Editing a helical minibinder against a HEAT repeat protein

The target was a HEAT repeat-containing protein from Actinomycetes, or possibly one domain of it: MTGPEFDECDCPENVDASLDRAEPGAGPALLWLVLDESHPAAVVLPRIKRGLRSRDPQTRANALQSLGHFGRLHREIDDESLALLRIALHDRTVLGGYQLRGYADNAAGDIGSFVPRHRLPRWLRRRHAGPWRPRPLRR

The starting binder had 75 residues: DRRWRIIDTLEEYAAYRLRAIRARVSHLPPAYQERFRKLEEAFRRAKEEGDPDELIKLLEEFNILRPAVYRADRR

Co-folded model of the target and the binder:
């Protein structure tokens, strides 16, 4: 584990460079970008979509995590992201003994929980009308 | 500043996910229950140490555990 790698990957251009080179750190860099909360949706979401298209399964997994966080933190989503998510829900690529569609399912749950329902397509609303319904946070 | 802000939001996210998984974990084989318990403890320790890199790594394992819970439940 490299110590302060996190502290240095705080600008969108560094994420772009990592994605361009398919570096192992591209996925974590996406996560830092979305979790920082200092970047607007227009900066973050395009990079997440790039990660969702990566040839690297680790980057795709981290991009799916980032998409879930994006829905949680920004309470919005776009049609392209939803299309990429839908594809990932059928992605049986194995990463660390598990399938990427499991990461996609987590992201779909986050998006279904936090993005206003009228912005969600029918296939996503149907998928998350069932057994899991998060309760609102009390604070 | 930035480090602790990210740690705080990751802890909030973990709490949200733990609620969803905890309701199901008791129905899983003991090995999954033990892995979940160890993950919870590691999460607590990483937060106390202010280690966001470790939190990201544990979040990755957490997401792996959730798909396994989903798979073990039904095919």
């Amino acid at each position: 584990m490299t110590g302060p790698e996190f502290d240095e990957c705080d600008c969108p251009e560094n994420v772009d460079a990592s994605l361009d080179r398919a570096e192992p750190g591209a996925g974590p860099a996406l996560l830092w970008l979305v979790l920082d909360e200092s970047h607007p949706a227009a900066v973050v979401l395009p990079r997440i979509k790039r990660g969702l298209r990566s040839r690297d399964p680790q980057t795709r997994a981290n991009a799916l995590q980032s998409l879930g966080h994006f829905g949680r933190l920004h309470r919005e989503i776009d049609d392209e992201s939803l299309a990429l998510l839908r594809i990932a829900l059928h992605d049986r690529t194995v990463l660390g003994g598990y399938q990427l569609r499991g990461y996609a399912d987590n992201a779909a749950g986050d998006i279904g929980s936090f993005v206003p329902r009228h912005r969600l397509p029918r296939w996503l609303r149907r998928r998350h009308a069932g057994p899991w319904r998060p309760r609102p946070l009390r604070r | 500043d930035r480090r602790w802000r990210i740690i705080d939001t990751l802890e909030e996210y973990a709490a949200y996910r733990l609620r969803a998984i905890r309701a199901r974990v008791s129905h899983l084989p003991p090995a999954y229950q033990e892995r979940f318990r160890k993950l919870e403890e590691a999460f607590r320790r990483a937060k106390e140490e202010g280690d966001p890199d470790e939190l990201i790594k544990l979040l990755e394992e957490f997401n792996i555990l959730r798909p396994a819970v989903y798979r073990a439940d039904r095919r």

The site combined a hydrophobic patch (target Phe6, Leu31, Trp32 and Leu35), an acidic edge at Asp36, and a more polar stretch around Arg72, Asn106 and Asp110. The binder addressed it with its first and third helices. Nothing was measured in an assay, and all structures and binding outcomes here are computational predictions.

Round 1 tried R5H+E60Q, and the expectation was that it would weaken binding relative to the start. Binder Arg5 had formed a salt bridge and a backbone hydrogen bond with target Asp36, while binder Glu60 had hydrogen-bonded to target Tyr103. The variant could not be placed reliably. Histidine is shorter than arginine and mostly neutral, and glutamine is a weaker acceptor than glutamate, so either edit may have cost a polar contact. The start remained the running best.

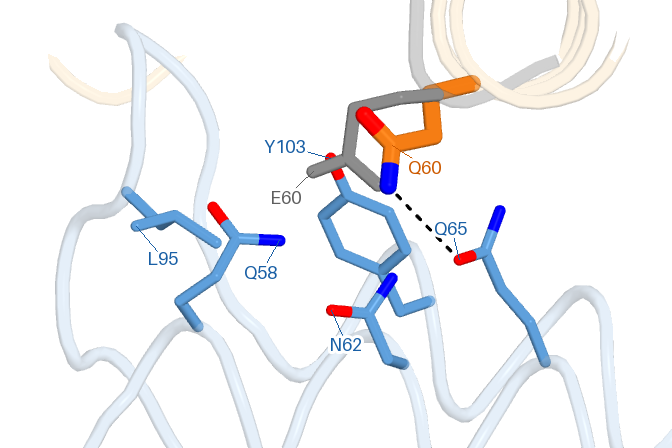
E60Q near target Gln65 and Tyr103, with the old side chain gray, the new one orange and target residues blue. Dashes in these pictures mark polar contacts in a single prediction; a bond that most other predictions lack is treated as absent in the text.

Round 2, R19K+P67I, was noted as probably a better binder. Binder Pro67 had rested against target Gly102, whereas Ile67 lay against target Tyr98 in a shifted pose. Isoleucine offers an aromatic ring more hydrocarbon and suits a helix better than proline, which may explain the gain. Binder Arg19 had only grazed target Arg135, and Lys19 found no lasting partner. Although binder Arg5 lost its salt bridge to target Asp36, this variant became the running best.

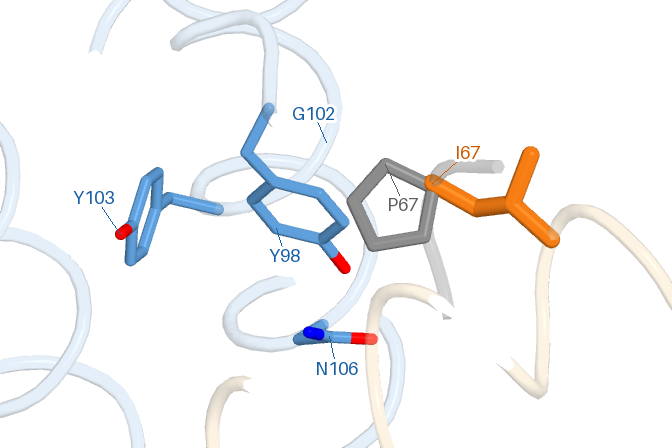
P67I with target Tyr98, Gly102, Tyr103 and Asn106.

In round 3, the Y16M+I56E form was predicted to grip the target far less tightly. Binder Tyr16 had covered target Ser113 and Phe114 and hydrogen-bonded to Asp110 and Ser113. Binder Ile56 had nestled against target Leu31 and Trp32. No dependable pose emerged, plausibly because one edit removed a ring and the other pushed a charge into the hydrophobic patch.

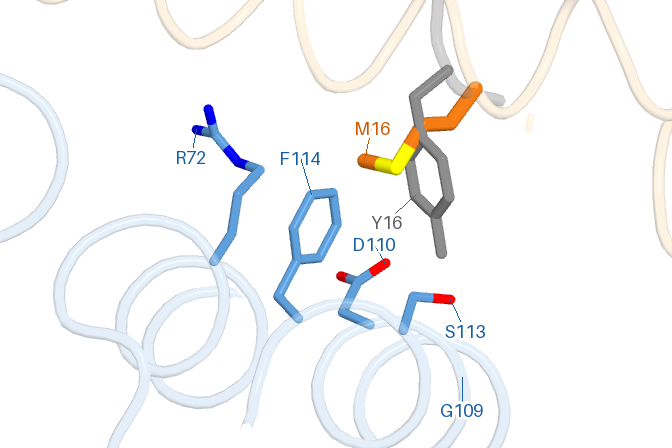
Y16M laid onto the earlier pose, near target Asp110, Ser113 and Phe114.

Round 4 compared R17A+I56K with the running best, and the computed outcome was strongly negative for binding. Binder Arg17 had paired with target Asp110 and hydrogen-bonded to the backbone of target Asn106, neither of which an alanine side chain can do. Lysine brought a positive charge to where binder Ile56 had met the hydrophobic patch. The model settled on no clear arrangement, and either edit could have been responsible.

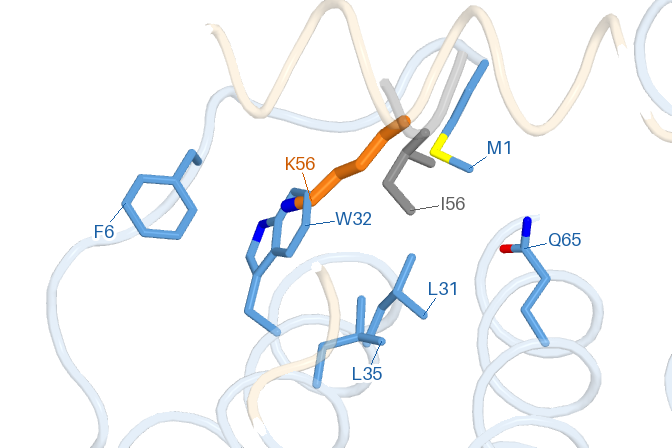
I56K laid onto the earlier pose, near target Leu31, Trp32 and Leu35.

Had the R3L+Y13L pair of round 5 been adopted, the target would have been held much more weakly, by prediction. Binder Arg3 had leaned on target Phe6. Binder Tyr13 had lain against target His69, Arg72 and Asp110, hydrogen-bonding to the last. The variant's placement was uncertain. Leucine has neither the flat face nor the hydroxyl that seemed to suit this polar surface.

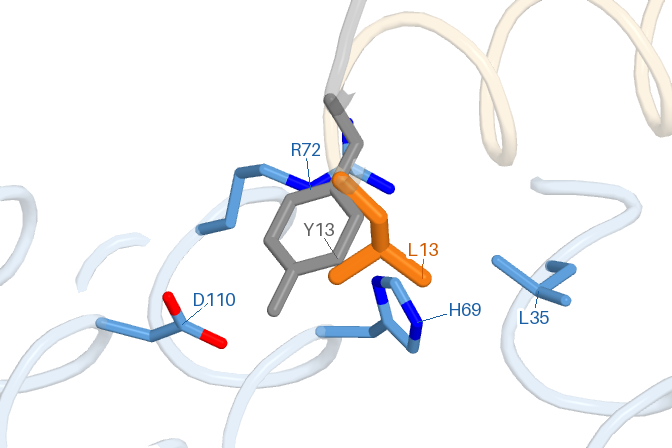
Y13L laid onto the earlier pose, near target His69, Arg72 and Asp110.

The modelled verdict on R5E+K57L in round 6 was that binding worsened sharply. Binder Arg5 had still been donating a hydrogen bond to the backbone of target Asp36, while binder Lys57 had merely brushed target Met1. No trustworthy complex was obtained. A glutamate side chain cannot donate that bond and would face another acid, making R5E the likelier cause.

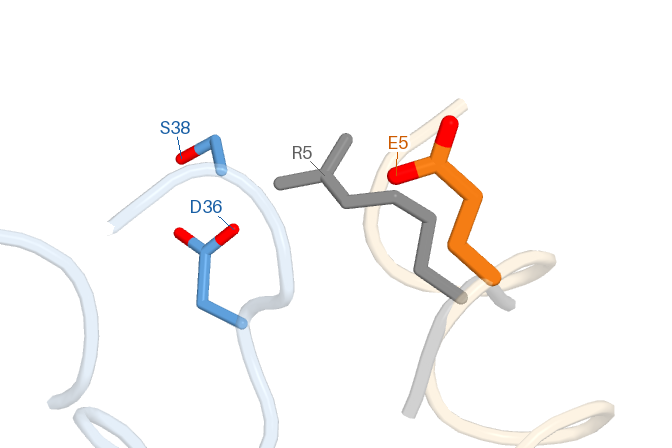
R5E with target Asp36 and Ser38.

Round 7 tried Y16E+R75E, which was expected to weaken binding greatly. The binder lost the Tyr16 ring from target Ser113 and Phe114 and gained a carboxylate near target Asp110, a probable repulsion. Binder Arg75 had made only glancing contact with target Pro134. The pose was again unresolved.

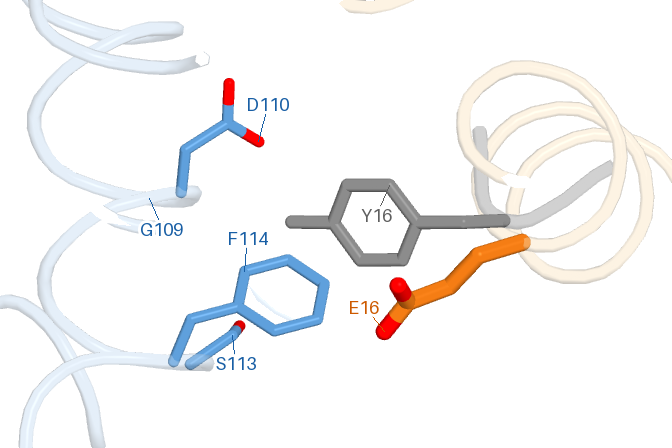
Y16E with target Asp110, Ser113 and Phe114.

Round 8, Y16W+R66G, was marked as a likely improvement in predicted binding. Binder Trp16 kept the contact with target Ser113 and Phe114 but gave up the tyrosine's hydrogen bonds. Gly66 gave up the arginine's salt bridge to target Asp105 and its hydrogen bond to Asn106. The pose shifted, with binder Arg17 gaining a hydrogen bond to target Asn106 and binder Asp53 meeting target Trp32. Taken with the methionine and glutamate variants, this suggested that position 16 needed an aromatic face more than a hydroxyl, though neither edit was tested alone. Both were carried forward.

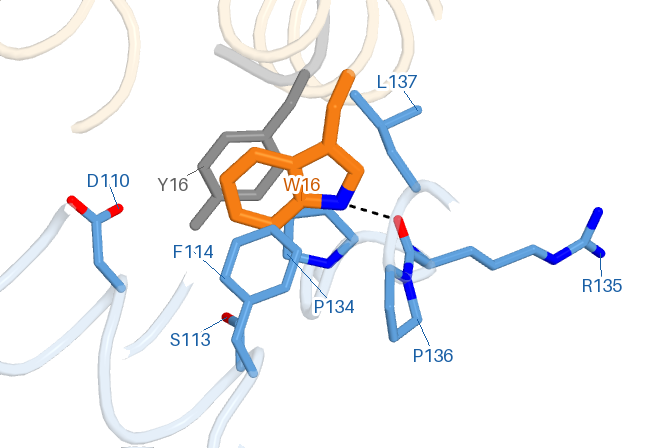
Y16W with target Ser113, Phe114 and the stretch from Pro134 to Leu137.

In round 9, the G50N+Y70W form was computed to hold the target far less tightly. Binder position 50 made no sustained contact as either residue. Binder Tyr70 had skimmed target Pro131 and Trp132, whereas Trp70 pressed against both and hydrogen-bonded to the Pro131 backbone. The pose moved, however, and among other changes binder Pro52 left target Phe6 and binder Glu60 lost a hydrogen bond to target Gln65. The local gain may have come at the expense of the wider fit.

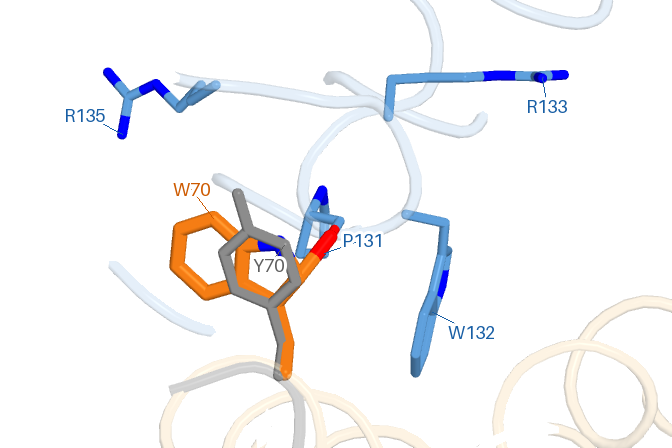
Y70W near target Pro131 and Trp132, with the old binder laid onto the new pose.

Round 10 set E12T+Y70T against the running best, with a computed result that was heavily unfavorable for binding. Neither threonine engaged the target. In the altered pose, binder Arg3, Ile6 and Pro52 all came away from target Phe6, despite gains at target Trp32, Leu35 and Gly102. Threonine is a poor helix former, so the edits may have acted through the binder's shape.

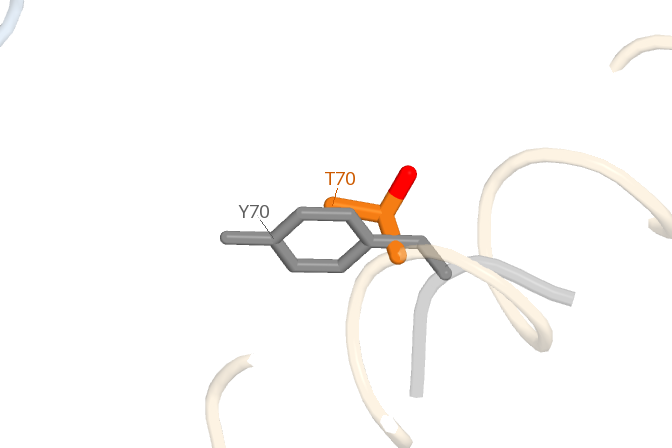
Y70T, with the old binder laid onto the new pose and no target residue close enough to be drawn.

With E12D+K19G, in round 11, the target was predicted to be held far more weakly. Neither binder position had a stable target contact before or after. Elsewhere, binder Ile6 lost target Phe6 and binder Glu60 lost its bond to target Gln65, while contacts with target Trp32 and Leu35 appeared. These changes did not clearly explain so large a drop, but aspartate and glycine could both have destabilized the first helix.

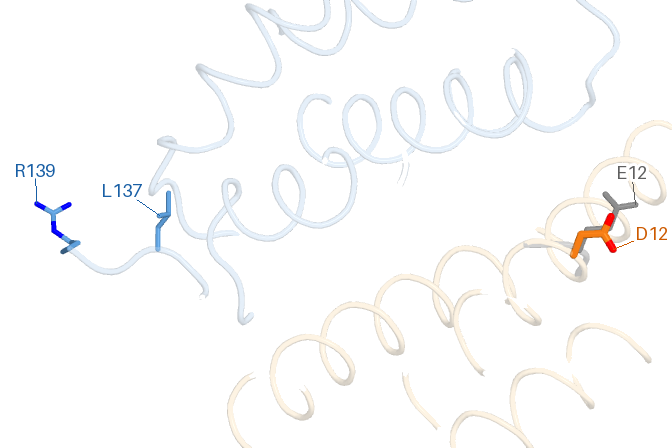
E12D with target Leu137 and Arg139.

For R3G+R5E in round 12, the predicted verdict was much poorer binding. In the running best, binder Arg3 touched target Phe6 and paired with Glu8. Binder Arg5 paired with target Asp10 and hydrogen-bonded to Ser38 and the Asp36 backbone. The variant had no well-defined pose, consistent with stripping two positive charges from beside an acidic surface and adding a negative one.

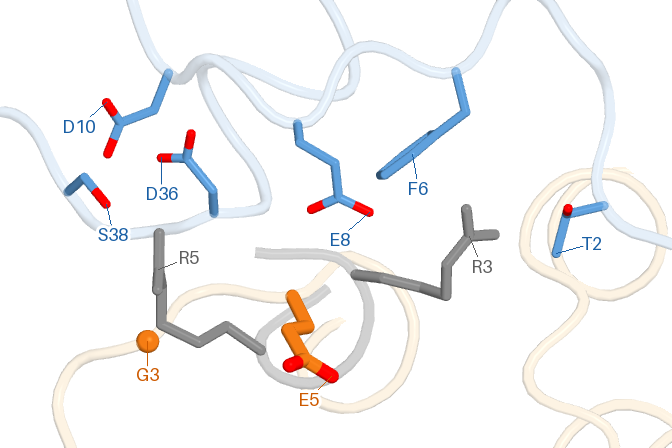
R5E and R3G laid onto the earlier pose, near target Phe6, Glu8, Asp10, Asp36 and Ser38.

Round 13 tried E12L+Y13H, and the model's estimate was that it greatly weakened binding. Binder Glu12 had no regular partner on the target, but binder Tyr13 had still spanned target His69, Arg72 and Asp110. The complex could not be modelled with confidence. Histidine, like leucine earlier, may have been too short to reproduce the tyrosine's bond to Asp110.

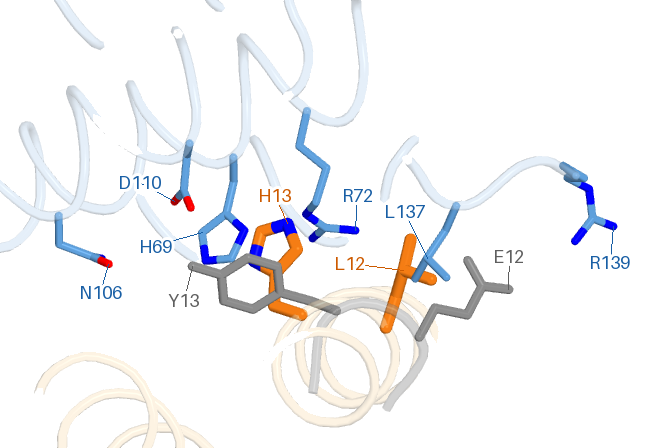
Y13H and E12L laid onto the earlier pose, with target His69, Arg72, Asp110, Leu137 and Arg139.

Round 14, P52L+I64L, was entered as a stronger binder by prediction. Both leucines kept their predecessors' partners, Leu52 against target Phe6 and Trp32 and Leu64 against target Tyr98. Binder Asp53 lost target Trp32, but binder Ala20 met target Trp132, and binder Arg17 and Arg24 gained hydrogen bonds to the target backbone at Asn106 and Arg133, respectively. The leucines may have fitted the aromatic rings better and so reseated the binder. The pair joined the running best.

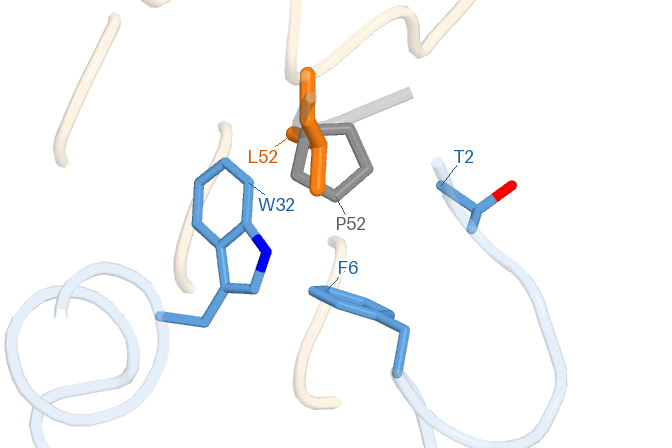
P52L with target Thr2, Phe6 and Trp32.

In round 15, the I56R+N63T form was modelled as gripping the target much less tightly. Binder Arg56 still lay against target Leu31 and Trp32, but carried a charge into that nonpolar setting. Binder Thr63 still touched target Asn106, but lost the asparagine's hydrogen bond to it and the contact with target Trp132. As the pose shifted, binder Trp16 and Arg17 also left Trp132, and new contacts elsewhere apparently did not compensate.

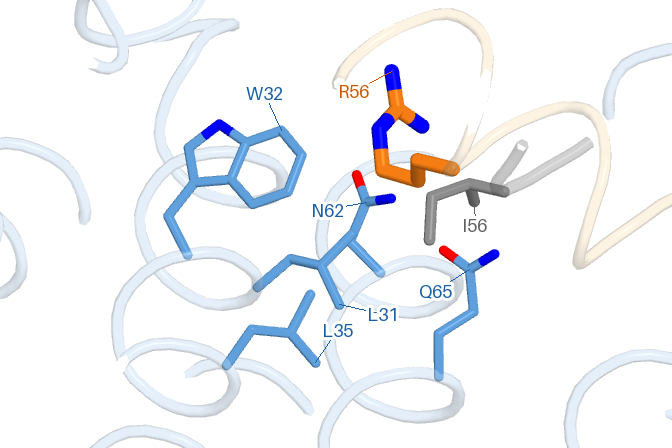
I56R with target Leu31, Trp32, Leu35 and Gln65.

Round 16 weighed E12D+G66R against the running best, and the calculation came out strongly negative for binding. Binder Asp12 stayed clear of the target. Gly66 had sat lightly against target Pro131 and Trp132, whereas the restored arginine only grazed target Asn106, without its former salt bridge. Binder Arg17 and Ile21 lost target Trp132, and binder Arg24 lost its bond to the target Pro131 backbone. The bulky arginine may have crowded out this segment, although E12D had already appeared in a much poorer variant.

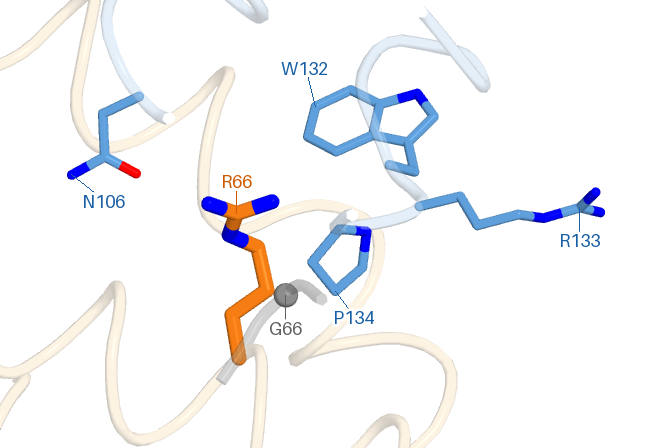
G66R with target Asn106, Trp132, Arg133 and Pro134.

Adopting G50K+I56R in round 17 would have left the target far more loosely held, according to the prediction, and no credible pose was found. Binder Gly50 had no persistent target contact, though glycine may have eased the turn of its loop. Arginine again replaced binder Ile56 beside target Leu31 and Trp32, where a charge seemed ill suited.

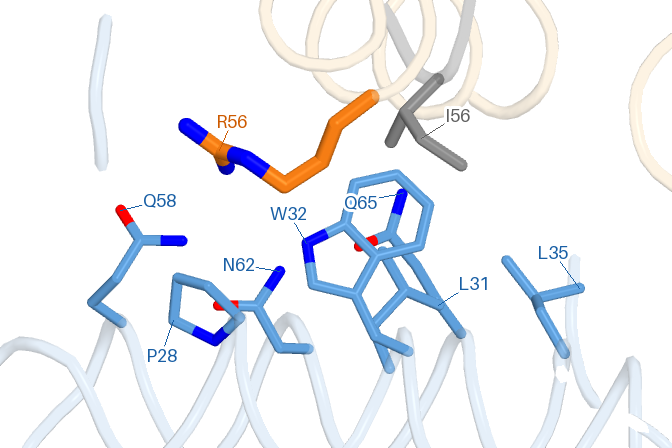
I56R with target Pro28, Leu31, Trp32 and Leu35.

The computed verdict on I56R+Y70N in round 18 was that binding deteriorated severely, with the binder's position left in doubt. Besides charging position 56, the pair removed the binder Tyr70 ring that by then lay over target Gly130 and Pro131. A small amide would probably cover that surface poorly.

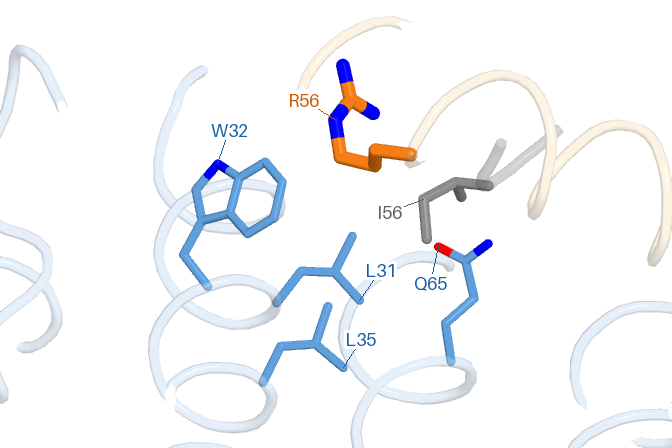
I56R with target Leu31, Trp32, Leu35 and Gln65.

The best design overall came from round 14 and carried Y16W+R19K+P52L+I64L+R66G+P67I. It was predicted to bind far better than the start, with a confidently modelled interface.

Its sequence was: DRRWRIIDTLEEYAAWRLKAIRARVSHLPPAYQERFRKLEEAFRRAKEEGDLDELIKLLEEFNLLGIAVYRADRR

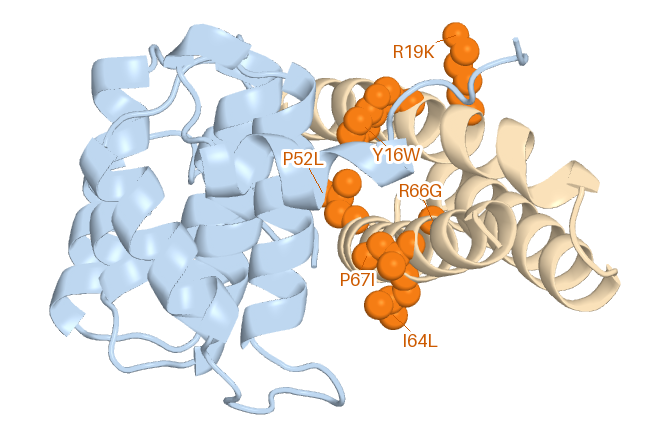
The final complex, with the target pale blue, the binder pale orange and side chains that differ from the start as orange spheres.

Because edits came in pairs, the preferences at single positions remained inferences. The predictions favored aliphatic binder residues against the target's hydrophobic patch, namely Ile6, Leu10, Leu52 and Ile56, with Leu64 against target Tyr98. They favored arginines at binder positions 2, 3 and 5 beside the target's acidic edge and Phe6. At the polar stretch, they favored binder Tyr13 and Arg17 for target Asp110, and binder Glu60 and Asn63 for target Asn106. Binder position 16 did best with a large aromatic against target Ser113, Phe114 and Trp132, while the target segment around Trp132 was served by binder Ala20, Ile21, Arg24 and Tyr70, with glycine leaving room at 66.

The predictions disfavored a charge of either sign at binder position 56, an acid at 5 or 16, and the replacements tried for Tyr13 and Tyr70. Every variant that altered binder Glu12 or Gly50 also fared far worse, so lack of target contact did not mark a position as free to change.